# Fitting a nanobody to a DUF4258 protein

The site on this DUF4258 domain-containing protein from Planctomycetia mixes exposed hydrophobic side chains with acidic ones. A binder has to cover the former without stripping water from carboxylates that it cannot then hydrogen bond. Here the binder is a nanobody, and each trial makes a substitution in the parent sequence, meaning the best design so far. All structures and binding outcomes below come from computation, and none from experiment.

Target sequence: MPWFEFFWTPEIEQHVAEHGVTVEQFEYVVMTSVAREFSHSNSQNTVAKGYDQTGRWLICVYEMIDTMTVLPVTAYEPTEE

Starting nanobody: QVQLVESGGGVVQPGRSLRLSCAASGFTSDNAIMGWYRQAPGKQRELVAYISSLGGETRYADSVKGRFTISRDNSKNTMYLQMNSLKPEDTAVYYCARLDFGGDPKRYWGQGTQVTVSS

This is the structural model for those sequences.
């Protein structure tokens, strides 16, 4: 397994589910993405882009809250909000 | 107008305790994750603890596990950090943080409160 741990809470899980993204899809994209960009702004967010296990192109937004722990923030498919 | 105000910081000797509070105002719901971050001079801001909106899920930095306890009282719109067995390396400015889920997630920060642990 990669060095990432994910801190999911009911609020975050419900929020990404409103966009049709499961915990498993989010984690897969974050762990396998080849396109990660960190925001230097006040957001503290990192954006990972990639295909999930079913071939959907997803944007997954998270914060690295320590060297190995991901706090998921949001996720979506770019062709829809 | 939303606001987060920290209190409870101070100067203490190693081994002593402090309790930080973060009072939230102007937010319309409890649907938010709250947490404490800290930043020591010359270091990056780091997570200390997170707590879910109902308090059922908590996360602690390894360096504070067993010594710090995060809690929240939604009836008072206040989050707390009980800091026991304080060490000099806990010296930092402590920031209250809130991640709201009322639409697009939005992060809010307090102004910080200084904690100094020194003999």
């Amino acid at each position: 397994m990669p060095w990432f741990e994910f801190f999911w809470t009911p609020e975050i899980e419900q929020h990404v589910a409103e966009h049709g993204v499961t915990v498993e899809q989010f984690e897969y994209v974050v762990m396998t993405s080849v396109a990660r960009e960190f925001s230097h702004s006040n957001s503290q967010n990192t954006v990972a882009k990639g295909y999930d296990q079913t071939g959907r192109w997803l944007i997954c937004v998270y914060e690295m809250i320590d060297t190995m722990t991901v706090l998921p923030v949001t996720a979506y498919e770019p062709t829809e909000e | 107008q939303v606001q987060l105000v920290e209190s409870g910081g101070g100067v203490v000797q190693p081994g002593r305790s402090l309790r930080l509070s973060c009072a939230a105002s102007g937010f319309t719901s409890d649907n938010a994750i709250m947490g404490w971050y800290r930043q020591a001079p010359g270091k990056q801001r780091e997570l200390v603890a997170y707590i879910s909106s109902l308090g059922g899920e908590t996360r602690y930095a390894d360096s504070v596990k067993g010594r710090f306890t995060i809690s929240r009282d939604n009836s008072k719109n206040t989050m707390y950090l009980q800091m026991n067995s304080l060490k000099p390396e806990d010296t930092a400015v402590y920031y209250c943080a809130r991640l709201d889920f009322g639409g697009d997630p939005k992060r809010y920060w307090g102004q910080g409160t200084q904690v100094t642990v020194s003999s």

Residues are numbered sequentially along each chain, without an antibody numbering scheme.

## Trial 1: Lysine in place of Arg107

Arg107, in the nanobody's CDR3, forms a salt bridge with target Glu63 and a hydrogen bond to the backbone of target Ser43. When lysine is modeled there, the complex is strongly destabilized. No reliable pose emerges, so there are no new contacts to read. Lysine keeps the charge, which suggests that arginine's reach and hydrogen-bonding geometry are what is missed.

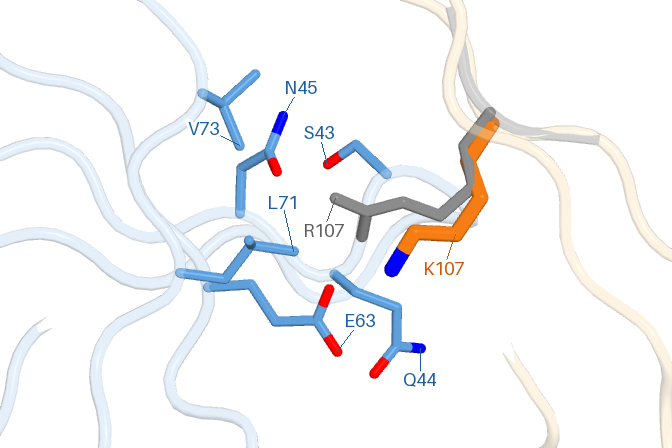
Lysine (orange) in place of Arg107 (gray), with the variant laid onto the earlier pose and target residues including Ser43, Asn45 and Glu63 in blue. Throughout, dashed lines are the polar contacts of just the one model drawn; only those that persist from model to model count as bonds in the text.

## Trial 2: Leucine in place of Phe101

Phe101 of CDR3 rests against Glu11, Ile12 and His15 on a target helix. The predicted effect of leucine is unfavorable for binding, and the variant cannot be placed with confidence. A smaller, branched side chain probably covers this helical face less well than a flat ring.

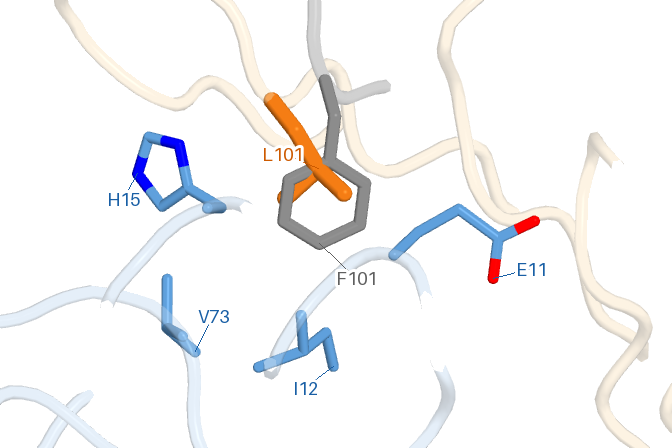
Leucine in place of Phe101, beside target Glu11, Ile12, His15 and Val73.

## Trial 3: Lysine in place of Arg59

In CDR2, Arg59 makes a salt bridge to the target's Glu5, lies against Phe7 and hydrogen bonds to Thr69. Lysine is predicted to be affinity-neutral, so the parent sequence stays. It touches target Phe7 and Thr69 but makes neither polar interaction, which suggests that those bonds bring little net benefit.

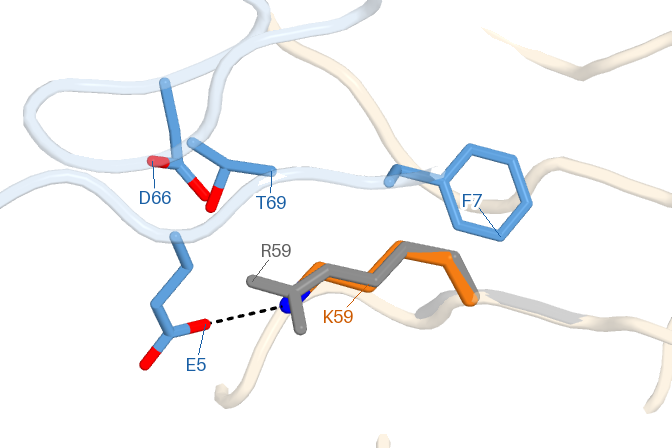
Lysine in place of Arg59, with target Glu5, Phe7, Asp66 and Thr69.

## Trial 4: Aspartate in place of Leu99

Leu99 of CDR3 makes a hydrophobic contact with Val73 on a target strand. With aspartate, the modeled complex is greatly destabilized and has no dependable pose. The likely cost is burying a carboxylate against a nonpolar surface that offers nothing to replace its water.

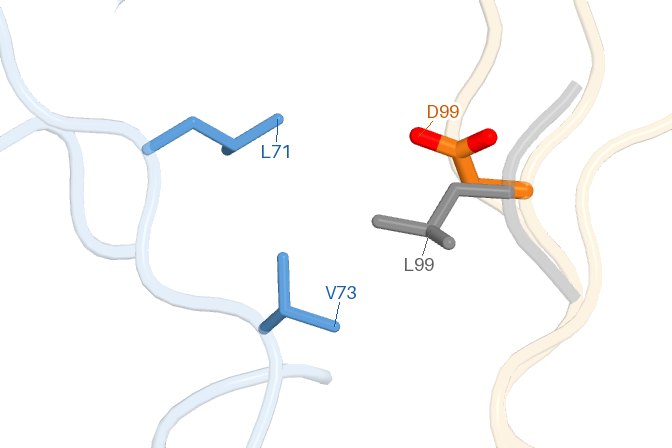
Aspartate in place of Leu99, near target Leu71 and Val73.

## Trial 5: Tyrosine in place of Ser52

Ser52 of CDR2 sits against target Thr9, just ahead of the helix. The computed effect of tyrosine is highly unfavorable for binding. Without a trustworthy pose the cause is uncertain, but the ring may be too large for the space that serine occupies.

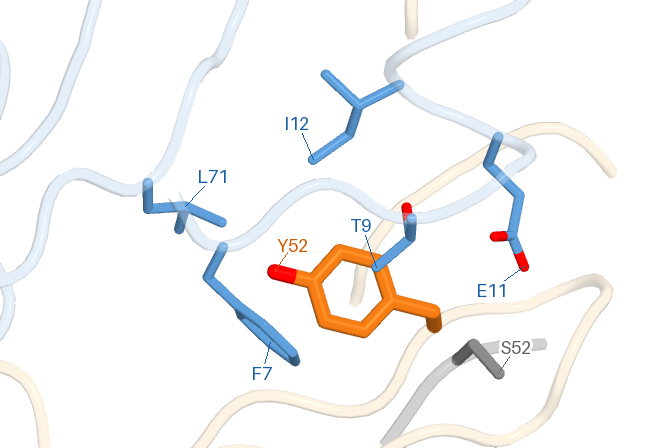
Tyrosine in place of Ser52, among target Phe7, Thr9, Glu11, Ile12 and Leu71.

## Trial 6: Threonine in place of Arg59

Arg59 still reaches Glu5, Phe7 and Thr69 of the target. Threonine is predicted to be affinity-enhancing, and it enters the parent sequence. It nestles against target Phe7 and Ile65, where a short side chain bearing a methyl group plausibly fits better than a long, charged one.

The neighbors adjust too. Nanobody Glu57 meets Phe7 and nanobody Tyr37 settles against target Glu63, while nanobody Tyr50 leaves Phe7 and Ile65. The gain comes despite nanobody Asp62 approaching the like charge of target Asp66.

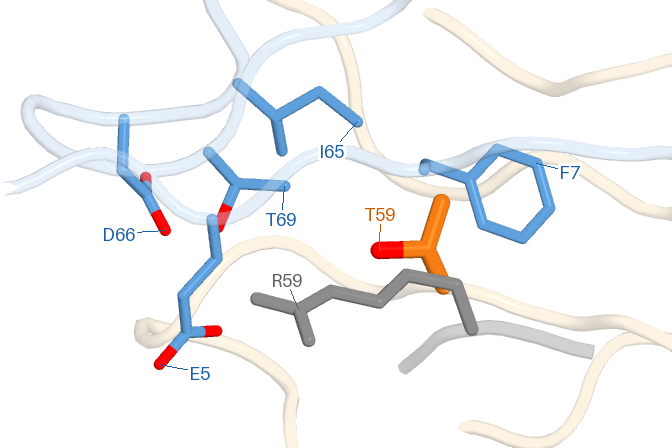
Threonine in place of Arg59, with target Glu5, Phe7, Ile65, Asp66 and Thr69.

## Trial 7: Serine in place of Gly55

Gly55 of CDR2 has no consistent contact with the target. When serine is modeled, the complex is stabilized, and the substitution is carried forward. Ser55 touches target Pro10, as nanobody Leu54 now does, and target Glu11 gains hydrogen bonds from the nanobody's Ser52 and the backbone of Leu54. Replacing a flexible glycine may favor a loop shape that fits the start of the helix.

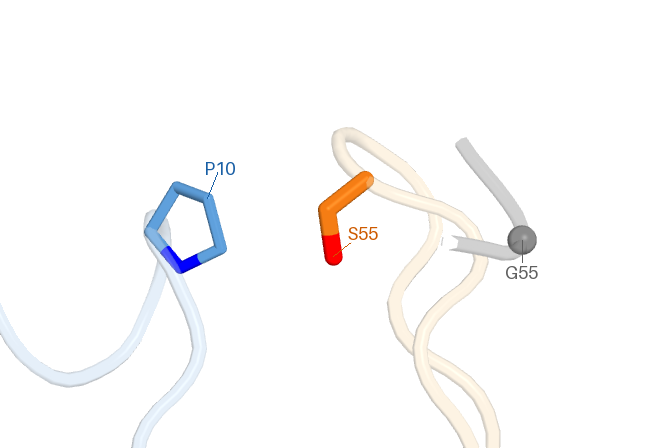
Serine in place of Gly55 beside target Pro10, with the old binder laid onto the new pose.

## Trial 8: Alanine in place of Pro105

Pro105 of CDR3 contacts target His15, Val73 and Thr74. The predicted effect of alanine is favorable for binding, and it joins Ser55 and Thr59 in the parent sequence. Alanine keeps His15 and Val73 but gives up Thr74, while nanobody Tyr37 gains a contact with target Gln44. Perhaps removing the proline ring lets the loop settle, with a methyl group enough to fill the space.

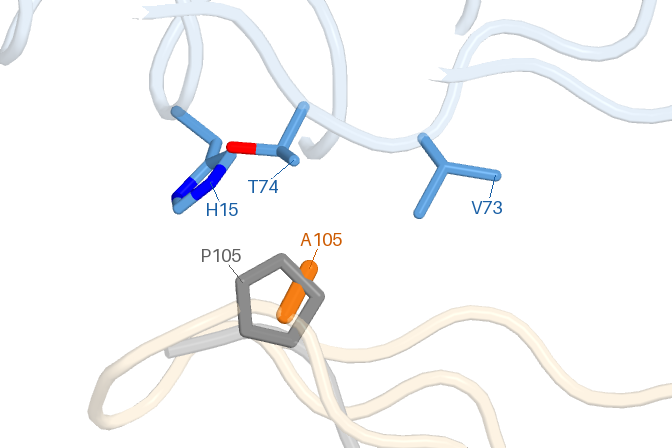
Alanine in place of Pro105, against target His15, Val73 and Thr74.

## Trial 9: Threonine in place of Ser53

Ser53 of CDR2 hydrogen bonds to target Glu11 through its backbone. Threonine is computed to be affinity-neutral and is not adopted. The same bond persists, as one would expect of an interaction that belongs to the main chain.

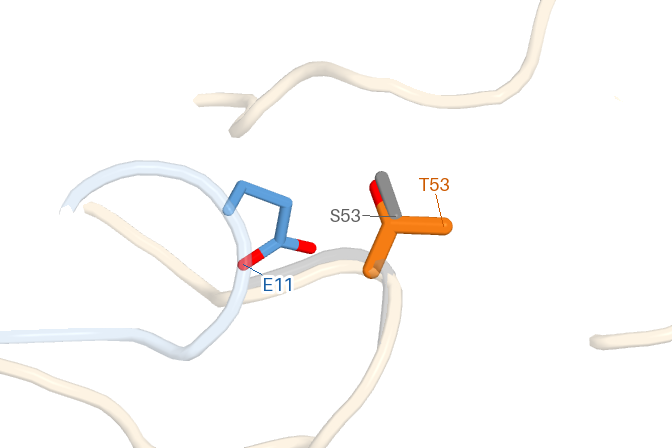
Threonine in place of Ser53, next to target Glu11.

## Trial 10: Arginine in place of Thr58

Thr58 of CDR2 only grazes target Phe7. When arginine is modeled, the complex is essentially unaffected, and threonine stays. Arginine makes the same marginal contact, so its extra length and charge apparently find no partner.

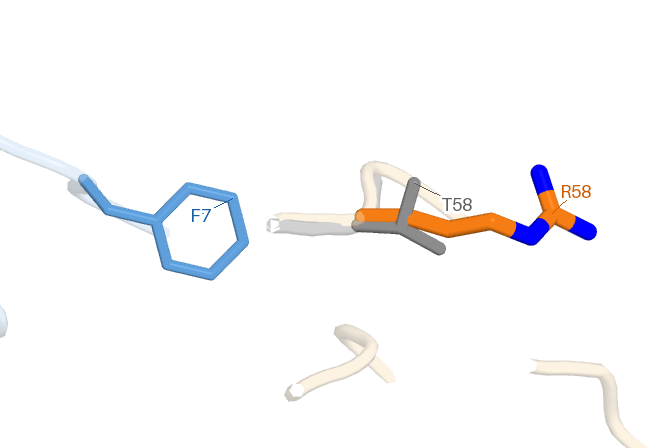
Arginine in place of Thr58, near target Phe7.

## Trial 11: Asparagine in place of Thr59

Thr59 of the nanobody lies on target Phe7 and Ile65. The predicted effect of asparagine is strongly unfavorable for binding. Asparagine touches the same pair, and nanobody Tyr50 regains both, while nanobody Ala105 loses target Val73. These contacts hardly explain so large a loss, although a polar amide may be a poor substitute for threonine's methyl group on a hydrophobic patch.

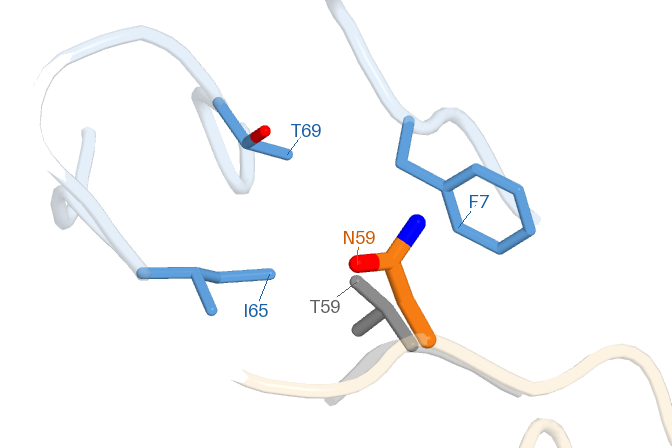
Asparagine in place of Thr59, with target Phe7, Ile65 and Thr69.

## Trial 12: Phenylalanine in place of Ser52

In the parent sequence, Ser52 now both touches target Thr9 and hydrogen bonds to target Glu11. Phenylalanine is predicted to be sharply affinity-reducing. Its ring reaches target Phe7, Thr9, Glu11 and Leu71, and new hydrogen bonds join nanobody Tyr50 to target Glu63 and the nanobody's Ser55 backbone to Glu11.

However, the bond from Ser52 is gone, nanobody Ile33 loses Thr9 and Glu11, and nanobody Leu54 loses target Pro10. Taken with the tyrosine result, this suggests that a bulky ring here pushes its neighbors off the target.

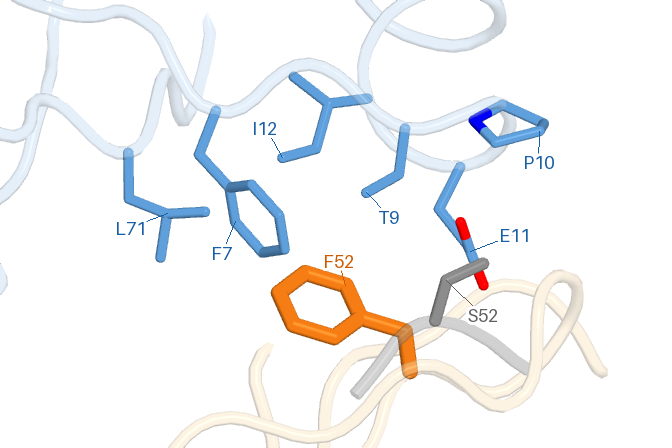
Phenylalanine in place of Ser52, among target residues including Phe7, Thr9, Pro10, Glu11 and Leu71.

## Trial 13: Valine in place of Arg107

The nanobody's Arg107 now combines its salt bridge to target Glu63 with a hydrogen bond to target Asn45. With valine, the modeled complex is severely destabilized. Valine makes no lasting contact, and the nanobody's framework residues Tyr37 and Trp109 both lose target Gln44. A short, nonpolar side chain seems to leave this target loop without an anchor.

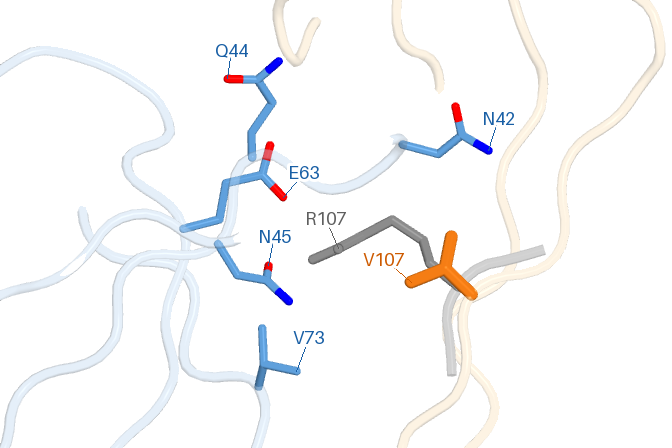
Valine in place of Arg107, with target Asn42, Gln44, Asn45, Glu63 and Val73.

## Trial 14: Tyrosine in place of Ala105

Ala105 of CDR3 tucks against target His15 and Val73. The computed effect of tyrosine is very unfavorable for binding. It hydrogen bonds to target Asn45 and touches Val73 and Thr74 but leaves His15, while nanobody Ile33 picks up target Leu71. The ring probably cannot fit where the methyl group sits, and its new contacts do not appear to compensate.

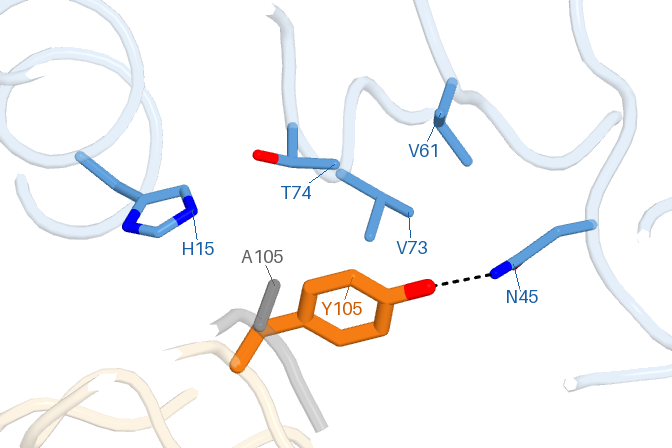
Tyrosine in place of Ala105, with target His15, Asn45, Val61, Val73 and Thr74.

## Trial 15: Arginine in place of Thr59

This substitution restores the nanobody's starting residue where threonine contacts target Phe7 and Ile65. It is predicted to be affinity-reducing, so threonine remains. Arginine forms salt bridges with target Glu5 and Asp66, touches Phe7 and hydrogen bonds to Thr69, but lets go of Ile65. Nanobody Tyr50 gains a hydrogen bond to target Glu63, and nanobody Asp62 no longer rests on Asp66. The salt bridges are likely worth less here than a compact fit against Ile65.

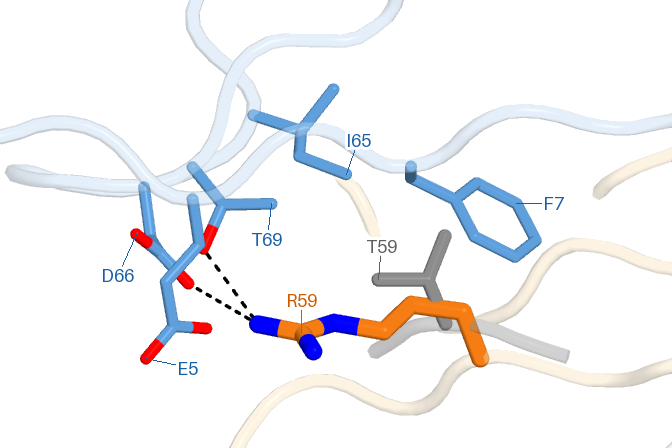
Arginine in place of Thr59, with target Glu5, Phe7, Ile65, Asp66 and Thr69.

## Trial 16: Lysine in place of Leu54

Leu54 of CDR2 leans on target Pro10 and Glu11, and its backbone hydrogen bonds to Glu11. When lysine is modeled, the stability of the complex is about the same, and leucine is kept. Lysine preserves those contacts and adds a hydrogen bond to target Gln14, which may do little more than replace bonds to water.

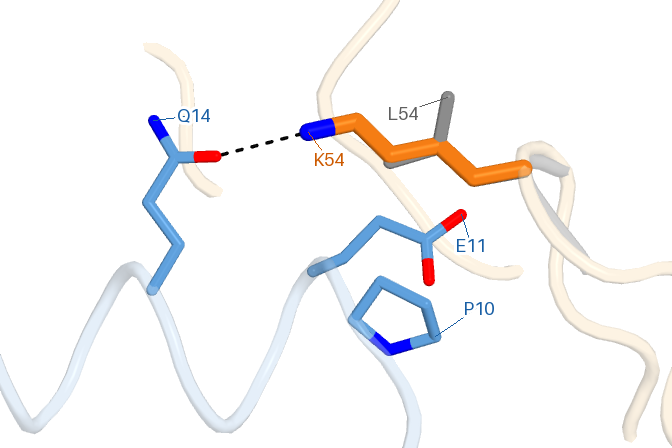
Lysine in place of Leu54, beside target Pro10, Glu11 and Gln14.

## Trial 17: Tyrosine in place of Arg107

Arg107 of CDR3 spans target Asn45 and Glu63. The predicted effect of tyrosine is neutral for binding, and the parent sequence keeps arginine. Tyrosine hydrogen bonds to both partners and lies against target Asn42 and Asn45. Set beside lysine and valine, it suggests that linking Glu63 to this target loop matters more than carrying a positive charge.

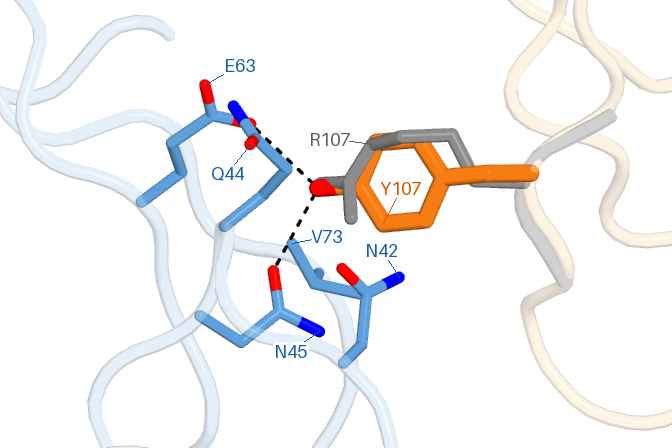
Tyrosine in place of Arg107, with target Asn42, Gln44, Asn45, Glu63 and Val73.

## Trial 18: Tyrosine in place of Leu54

The nanobody's Leu54 still covers target Pro10 and Glu11, with its backbone bonded to the latter. Tyrosine is computed to be affinity-neutral and is not carried forward. It reproduces those contacts, so backbone placement probably counts for more here than side-chain identity.

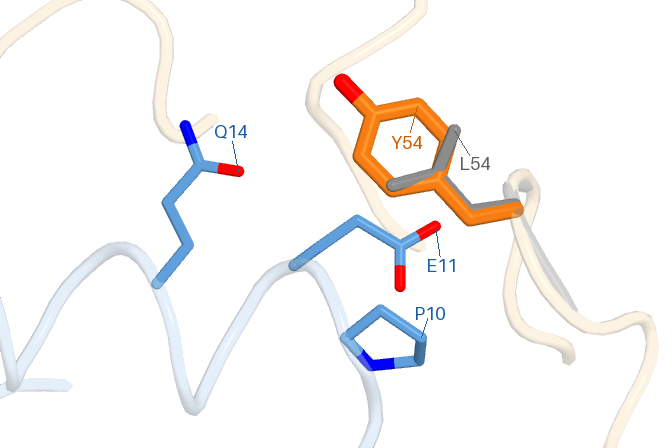
Tyrosine in place of Leu54, beside target Pro10, Glu11 and Gln14.

## Trial 19: Tyrosine in place of Gly103

Gly103 of CDR3 just brushes target His15. With tyrosine, the modeled complex is largely unaffected, and glycine stays. The ring finds no regular partner on the target and presumably faces solvent.

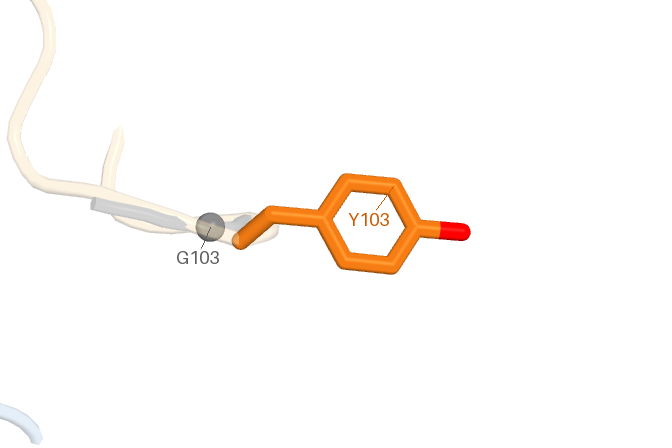
Tyrosine in place of Gly103, with no target residue near enough to be drawn.

## The resulting design

The best design has serine in place of Gly55, threonine in place of Arg59 and alanine in place of Pro105. Its predicted binding is far better than that of the starting nanobody, although confidence in the modeled interface is only moderate.

Final nanobody: QVQLVESGGGVVQPGRSLRLSCAASGFTSDNAIMGWYRQAPGKQRELVAYISSLSGETTYADSVKGRFTISRDNSKNTMYLQMNSLKPEDTAVYYCARLDFGGDAKRYWGQGTQVTVSS

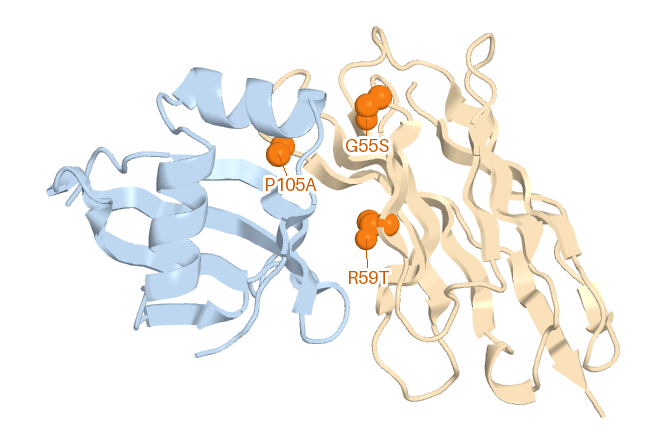
The whole final complex, with the target in pale blue, the nanobody in pale orange and the side chains that differ from the start as orange spheres.

## What this target wants from a binder

In CDR3, the predictions favor an aromatic ring at 101 against the target helix, a hydrophobic residue at 99 on target Val73, and a small one at 105 beside target His15 and Val73. Position 107 appears to need a side chain that can hydrogen bond to both target Glu63 and the loop around Asn45, as arginine and tyrosine do.

In CDR2, they favor serine at 52 and 55, with the intervening backbone bonded to target Glu11, and threonine at 59 on target Phe7 and Ile65. Nanobody positions 53, 54, 58 and 103 tolerate the substitutions tried without gaining from them.

The predictions argue against large rings at 52 or 105, aspartate at 99, leucine at 101, lysine or valine at 107, and asparagine or a long basic residue at 59. On this surface, extra contacts and salt bridges seem to offer little when they come at the expense of a close fit.